# Reading a minibinder interface on a cyanobacterial diphosphokinase

The target is 2-amino-4-hydroxy-6-hydroxymethyldihydropteridine diphosphokinase from Cyanobacteriota, or possibly one domain of it.

Target sequence: MSYLSKTDSDDRDRTTWLPAAIALGSNIGESQKTLSAAIEVIDSATHTTVVARSPFYKTAAVGPPQPDYINACITIKTALSPQQLLRHLLAIEKQFGRVRKERWGPRSLDLDLLLYDSHIIDIPGLTIPHPRLHERRFVLVPLTDIAPKWQHPIFQTTIEACLAKLSKQALDQATEKIGPAPPTSYESSYESSYESQTV

Starting minibinder, 88 residues: PTKNERIEEKIVSELGALFENLRDEKEFRKRAIEVLLKYGISKKDSKDLAKIATKLFVGAKTGAQWYSLSEFEEMARYHLEDLLEKMN

Modelled complex:
Amino acid sequence: MSYLSKTDSDDRDRTTWLPAAIALGSNIGESQKTLSAAIEVIDSATHTTVVARSPFYKTAAVGPPQPDYINACITIKTALSPQQLLRHLLAIEKQFGRVRKERWGPRSLDLDLLLYDSHIIDIPGLTIPHPRLHERRFVLVPLTDIAPKWQHPIFQTTIEACLAKLSKQALDQATEKIGPAPPTSYESSYESSYESQTV
Amino acid sequence: PTKNERIEEKIVSELGALFENLRDEKEFRKRAIEVLLKYGISKKDSKDLAKIATKLFVGAKTGAQWYSLSEFEEMARYHLEDLLEKMN
């Protein structure tokens, strides 16, 4: 897709809603509450709605001693351009950092834009697909729960295939499911008895 | 570098040259298969990877989906890693 075609209608086409995928992470404070609240803020925005949310996962920290992460992914539909969506996510991160300013320490919320439809974007401050998406179990595991068949636009393979490849490489990044995500407004109107035994 | 990494880079280099220098889709696909077979990739896997490579080639040449040489090479390395491993 050419650069020109990517910018053609991004600010003016309010009726075009495109799928996107977002990773969420937190490793300080009440991380599950933080992620749940962030998802609700994203879902409540006028031009964005959450389509699916993954279970929460606990990911063992690697490297210097630090708290484990709580991770999740969501899929959304959005009328925002990729640049507008990134700005929105950054504003949400600031909102959650500002709420926690009485506590000195690391960031309380990380939001990463992983995928935006089938677009490939590489400009300052915005890279889609996320350059590490295919290398991160803490992203691929929850994303596979909710978007297993989504195609990586560069590799032309599915998210579940990316995870399978990574798992065969015997990587040591442990990721443990800790519970289902709270339902979205769409899910709360629909009863489901489905349980997933994953990872 | 390992034996597979050396072979991988040779294949990636040859496929990259095709990506940059050819204009015809059918010629690109044929030549991509020939390169992969030359390095011992099975006929089935060569056809499968050439199909993916051709999709990126067509996107880049027609402007429908712009793929840089770097992205094409990243795609090739991603798939070749597994294909070379199962050969050896």
């Amino acid at each position: 897709m050419s650069y020109l075609s990517k910018t053609d209608s991004d600010d003016r086409d309010r009726t075009t809603w495109l799928p996107a995928a977002i990773a969420l992470g937190s490793n300080i404070g009440e991380s599950q509450k933080t992620l749940s609240a962030a998802i609700e803020v994203i879902d409540s925005a006028t031009h964005t709605t959450v389509v699916a949310r993954s279970p929460f996962y606990k990911t063992a920290a690697v490297g210097p001693p630090q708290p484990d992460y709580i991770n999740a992914c969501i899929t959304i539909k959005t009328a925002l351009s990729p640049q507008q969506l990134l700005r929105h996510l950054l504003a949400i991160e600031k909102q959650f950092g500002r709420v926690r300013k009485e506590r000195w320490g690391p960031r309380s919320l990380d939001l990463d834009l992983l995928l935006y439809d089938s677009h490939i974007i590489d400009i300052p401050g915005l890279t889609i697909p996320h350059p590490r998406l295919h290398e991160r179990r803490f992203v691929l595991v929850p994303l596979t729960d909710i978007a297993p068949k989504w195609q990586h636009p560069i590799f032309q393979t599915t998210i579940e295939a990316c995870l399978a490849k990574l798992s065969k490489q015997a990587l040591d990044q442990a990721t443990e499911k800790i519970g289902p995500a709270p339902p979205t407004s769409y899910e709360s109107s629909y009863e489901s008895s489905y349980e997933s035994q994953t990872v | 570098p390992t034996k597979n990494e050396r072979i991988e880079e040779k294949i990636v280099s040859e496929l990259g040259a095709l990506f940059e220098n050819l204009r015809d889709e059918k010629e690109f696909r044929k030549r991509a298969i020939e390169v992969l077979l030359k390095y011992g990739i099975s006929k089935k896997d060569s056809k499968d990877l050439a199909k993916i490579a051709t999709k990126l080639f067509v996107g880049a040449k027609t402007g429908a989906q712009w793929y840089s040489l770097s992205e094409f090479e990243e795609m090739a390395r991603y798939h070749l890693e597994d294909l070379l491993e199962k050969m050896n």

The site includes a strand and loop around target Ile120 and Asp122, a loop carrying Ile154, Phe155 and Gln156, and helices bearing His134 and Lys165. The binder meets it with helix 3, helix 4 and the loop between them. All structures and binding outcomes here are computed predictions, with nothing measured. Each design is made from, and compared with, the current lead, meaning the best design so far.

## The connecting loop and helix 4

For the binder carrying Y67M, predicted association with the target is on par with the starting design. Binder Tyr67, in the loop, rests against target Ile120 and hydrogen-bonds to Gln156 and the Pro153 backbone. Methionine only grazes Ile120, so those bonds appear dispensable. In this model, binder Glu71 also comes near the similarly charged target Asp122. The start remains the current lead.

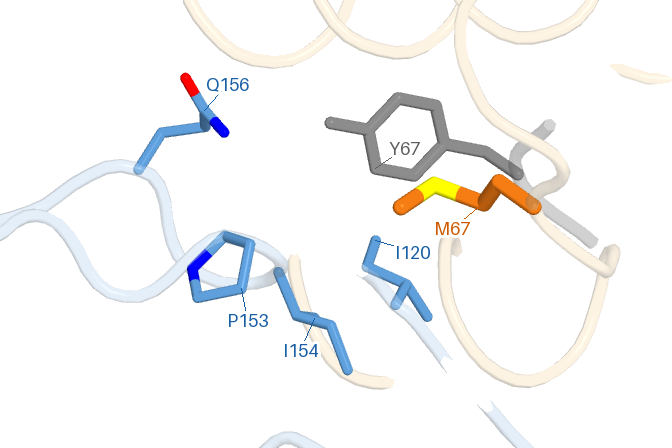
Y67M, with the old side chain gray, the new one orange, and target Ile120, Pro153, Ile154 and Gln156 blue. In every panel, a dashed line is a polar contact in that particular model; a bond that most other predictions lack is treated as absent in the text.

If the binder takes on Y78W, its engagement is expected to be impaired. Tyr78, on binder helix 4, lies against target His134, Phe155, Thr157 and Lys165. The tryptophan variant cannot be placed reliably, so poor accommodation of its larger ring is only a guess. Tyrosine stays.

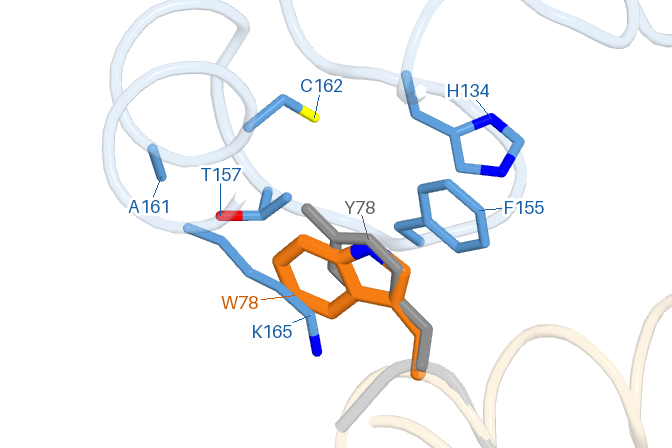
Y78W among target His134, Phe155, Thr157 and Lys165.

E71Q is predicted to improve binding greatly. Both side chains at this helix 4 position merely brush target Ile120 and Ile154, so direct contacts do not explain the gain. Glutamine has roughly glutamate's shape without its charge, and may relieve repulsion from target Asp122. This design becomes the current lead.

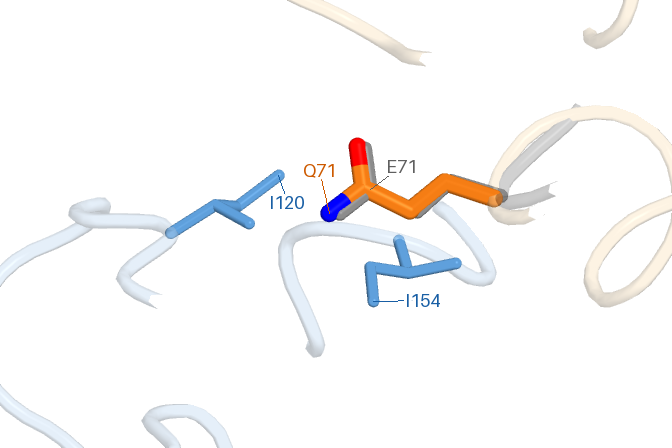
E71Q beside target Ile120 and Ile154.

In silico, the Y78V variant's affinity declines sharply. No dependable binding geometry emerges, but short, branched valine presumably cannot span the surface that tyrosine covers between target His134, Phe155 and Lys165. The mutation is dropped.

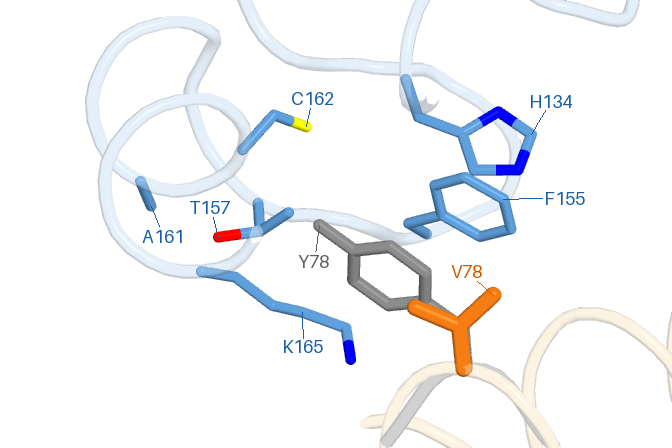
Y78V laid onto the earlier design's pose, with target His134, Phe155, Thr157 and Lys165.

With E74M, modelled association is favored over the current lead. Glu74, on binder helix 4, contacts target Phe155, whereas methionine also reaches His134 and Ile154. A flexible, nonpolar chain plausibly suits this largely hydrophobic patch better than a carboxylate does. Elsewhere, binder Ser68 gains a hydrogen bond to target Asp122 and the binder Ile52 backbone gains one to target Gln156, while binder Tyr67 loses its bond to target Pro153. E74M is carried forward.

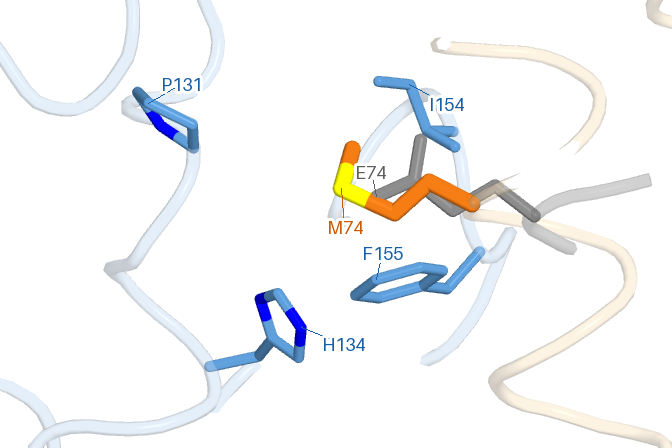
E74M facing target Pro131, His134, Ile154 and Phe155.

If the binder takes on W66Q, engagement is expected to be preserved. In the binder loop, Trp66 only skims target Ile120, Ile121 and Asp122. Glutamine is similarly peripheral, adding a faint touch on target Ile123, while binder Leu56 picks up target Ile154. The current lead is unchanged.

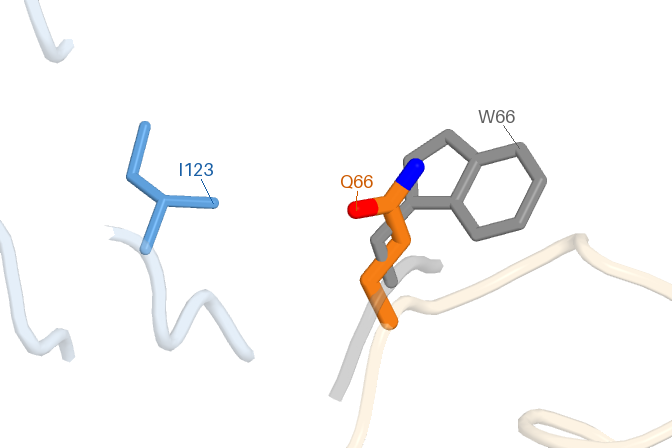
W66Q near target Ile123.

M74Y is predicted to impair binding severely. Tyrosine hydrogen-bonds to target His134 and the Pro131 backbone, but gives up methionine's contact with Ile154. Binder Ser68 also loses its hold on target Asp122, and binder Gln71 loses a bond to the target Ile121 backbone. The rigid ring seems to gain its own bonds at its neighbors' expense, and Met74 stays.

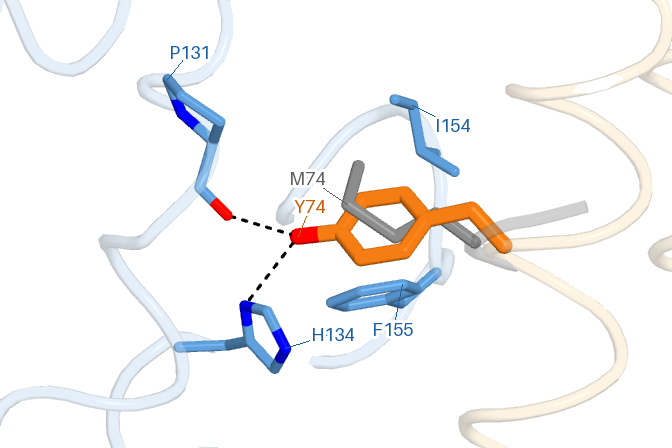
M74Y with target Pro131, His134, Ile154 and Phe155.

In silico, Y67M on the E71Q/E74M background improves affinity. Here binder Tyr67 has no hydrogen bonds to the target left to lose. Methionine keeps its contact with target Ile120, and binder Leu56 gains one with target Ile154. This may be why a previously neutral mutation now helps: its value depends on its surroundings. Y67M joins the current lead.

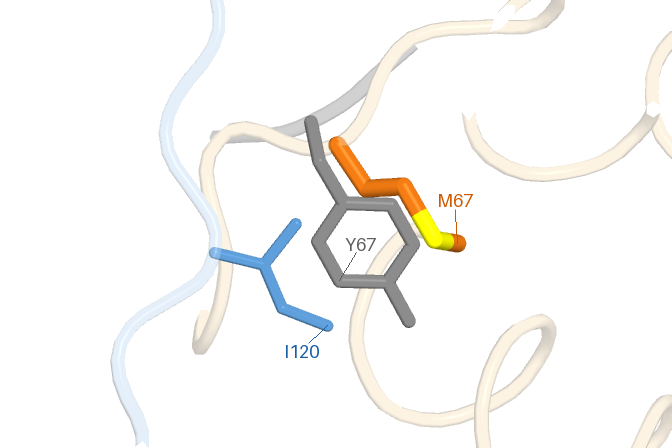
Y67M beside target Ile120.

## The helices facing target Ile154 to Gln169

For the binder carrying L56W, predicted association is strongly disfavored. Leu56, on binder helix 3, touches target Ile154, and tryptophan adds Ile120 and Gln156. However, binder Ile52 and Lys55 stop packing against target Gln156, and the Ile52 backbone bond disappears. The bulky ring may displace these neighbors, so touching more residues need not mean fitting better. Leucine is retained.

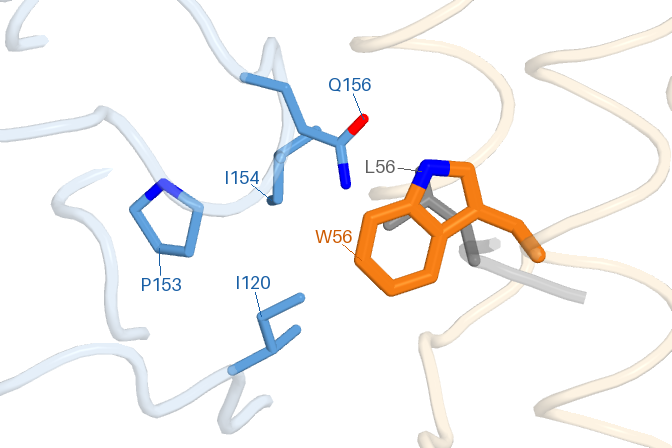
L56W among target Ile120, Pro153, Ile154 and Gln156.

With Y78F, modelled engagement is preserved. Phenylalanine keeps the contacts with target His134, Phe155 and Lys165 and adds Thr157 and Cys162, though binder Leu56 loses target Ile154. Taken with the tryptophan and valine designs, this suggests that a single aromatic ring matters and its hydroxyl is optional. The current lead keeps Tyr78.

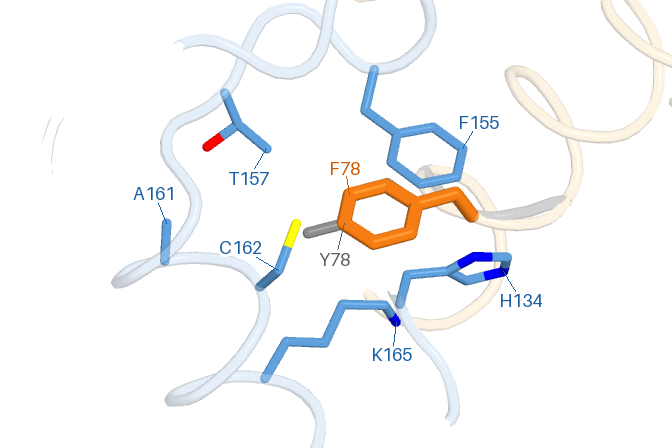
Y78F with target His134, Phe155, Thr157, Cys162 and Lys165.

H79Y is expected to impair binding. Either residue at this helix 4 position hydrogen-bonds to the target Phe155 backbone, and tyrosine also leans against that residue. Further along, binder Glu81 loses its bond to target Gln169, and binder Asp82 its packing against target Lys165. The larger ring may shift this end of the helix, and His79 stays.

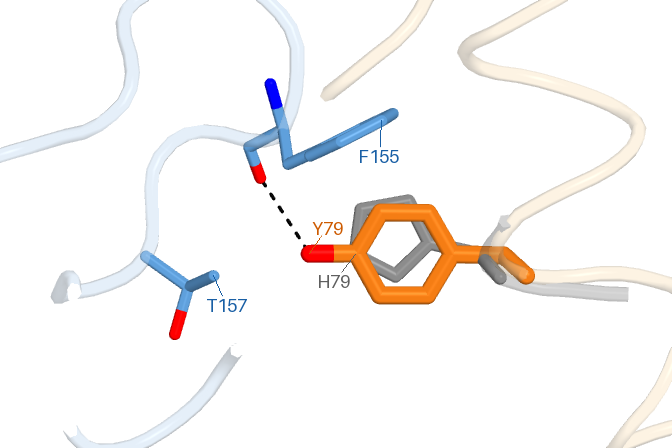
H79Y beside target Phe155 and Thr157.

In silico, the D82W variant's affinity is on par with the current lead. Asp82, on binder helix 4, forms a salt bridge with target Lys165. Tryptophan forfeits the charge pair but still lies along the lysine, so either packing compensates or the bridge contributes little. The mutation is not kept.

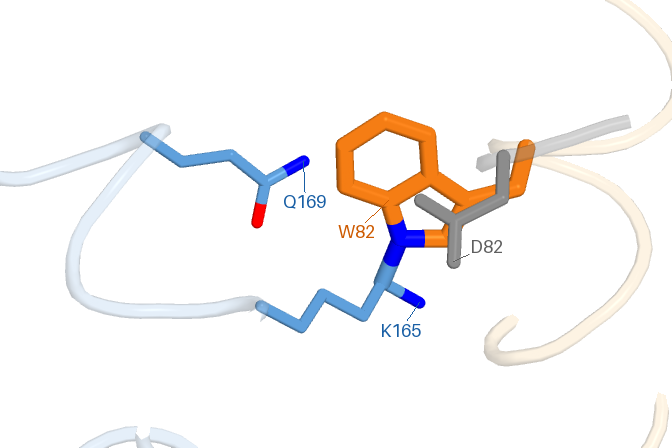
D82W near target Lys165 and Gln169.

## Around target Ile120, Asp122 and Lys165

For the binder carrying Q65I, computed association matches the current lead. Gln65, in the binder loop, sits against target Ile120 and hydrogen-bonds to its backbone. Isoleucine keeps only the packing, with its greater hydrophobicity perhaps offsetting the lost bond. Binder Met67 also takes over from Leu56 in touching target Ile154. Gln65 remains.

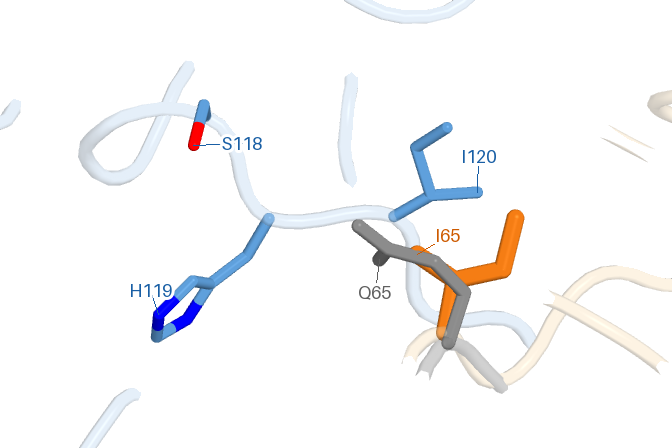
Q65I alongside target Ser118, His119 and Ile120.

If the binder takes on W66Q with Met67 now in place, engagement is expected to be enhanced. Like tryptophan in this background, glutamine contacts target Ile121 and Ile123, but its backbone also hydrogen-bonds to the backbones of Ile120 and Asp122. Binder Gln65 additionally reaches target His119. Removing the bulky ring may let the loop pair with the target strand, which the earlier W66Q design, still carrying Tyr67, does not do. W66Q is carried forward.

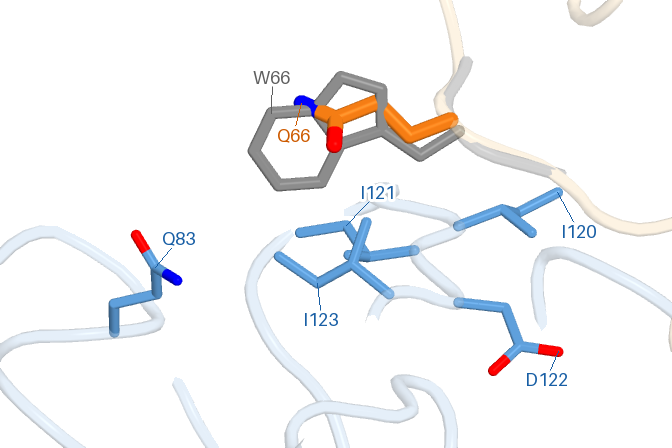
W66Q with target Ile120, Ile121, Asp122 and Ile123.

D82E is predicted to make little difference to binding. Glutamate keeps the negative charge, yet the longer chain loses the salt bridge and scarcely meets target Lys165. Together with D82W, this suggests that the bridge is expendable. Asp82 stays.

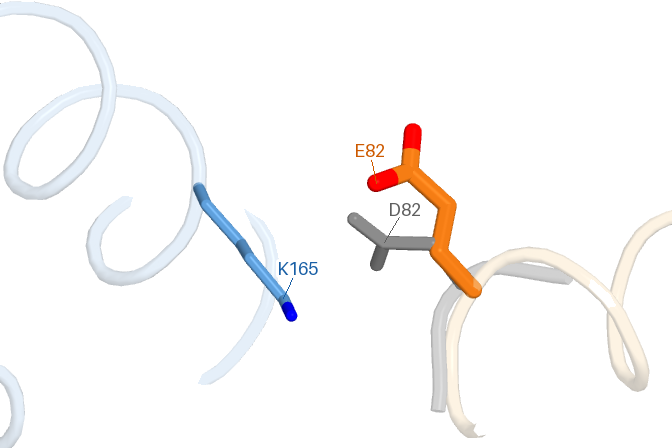
D82E beside target Lys165.

In silico, the Q71W variant's affinity falls steeply. In the current lead, binder Gln71 hydrogen-bonds to the backbones of target Ile121 and Ile128. Tryptophan trades both for a bond to target Asp122 and added packing against Thr127 and Pro131, while binder Gln66 loses its backbone pairing with target Asp122. A compact amide that both donates and accepts hydrogen bonds seems much better suited here, and Gln71 is retained.

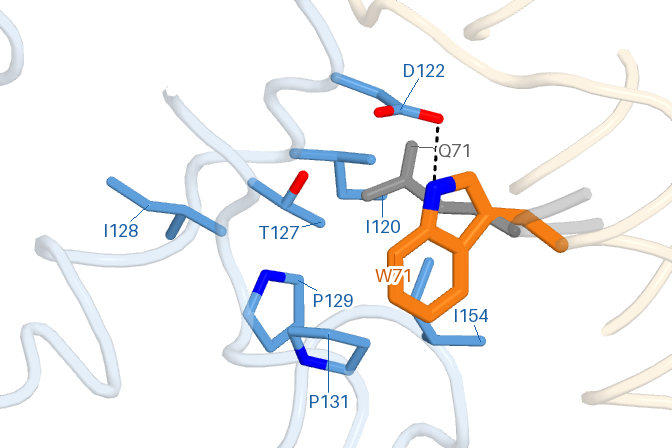
Q71W among target Asp122, Thr127, Ile128, Pro131 and Ile154.

For the binder carrying Q66L, predicted association is level with the current lead. Leucine reproduces both the backbone bonds to target Ile120 and Asp122 and the packing against Ile121 and Ile123. The side-chain amide therefore appears unnecessary at this position. The current lead stands.

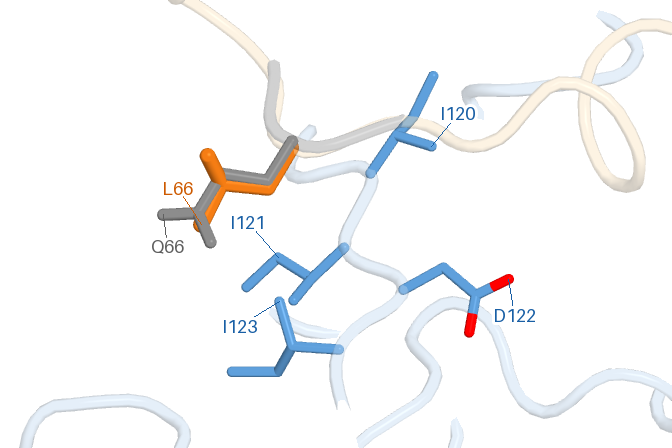
Q66L alongside target Ile120, Ile121, Asp122 and Ile123.

## The interface as a whole

The best design overall carries W66Q/Y67M/E71Q/E74M. It is predicted to bind far better than the start, and its interface is modelled with confidence.

Final sequence: PTKNERIEEKIVSELGALFENLRDEKEFRKRAIEVLLKYGISKKDSKDLAKIATKLFVGAKTGAQQMSLSQFEMMARYHLEDLLEKMN

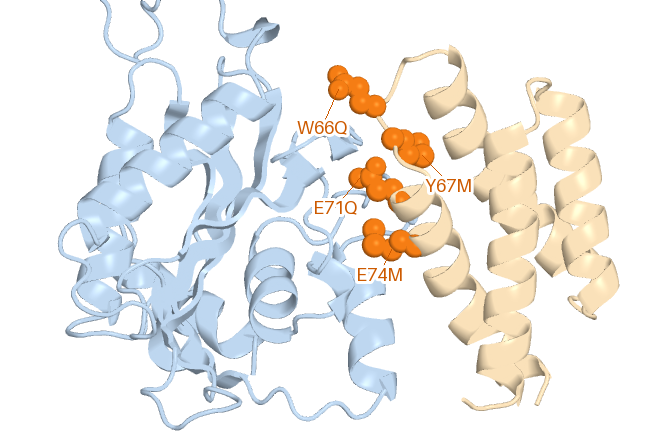
The final complex, with the target pale blue, the binder pale orange, and side chains that differ from the start as orange spheres.

The predictions favor a binder anchored by helix 4. Neutral glutamine at 71 bonds to the target backbone near Asp122, flexible methionine at 74 covers target His134, Ile154 and Phe155, and tyrosine or phenylalanine at 78 extends the packing to target Lys165. Histidine is preferred to tyrosine at binder position 79. In the binder loop, with Gln71 and Met74 present, the predictions favor methionine at 67 against target Ile120, together with glutamine or leucine at 66 to allow backbone pairing. Binder positions 65 and 82 tolerate the replacements tried.

The predictions argue against glutamate at binder positions 71 and 74, valine at 78, and excess bulk in the form of tryptophan at 56, 71 or 78 and tyrosine at 74 or 79. They favor side chains that fit this target while leaving their neighbors' contacts intact.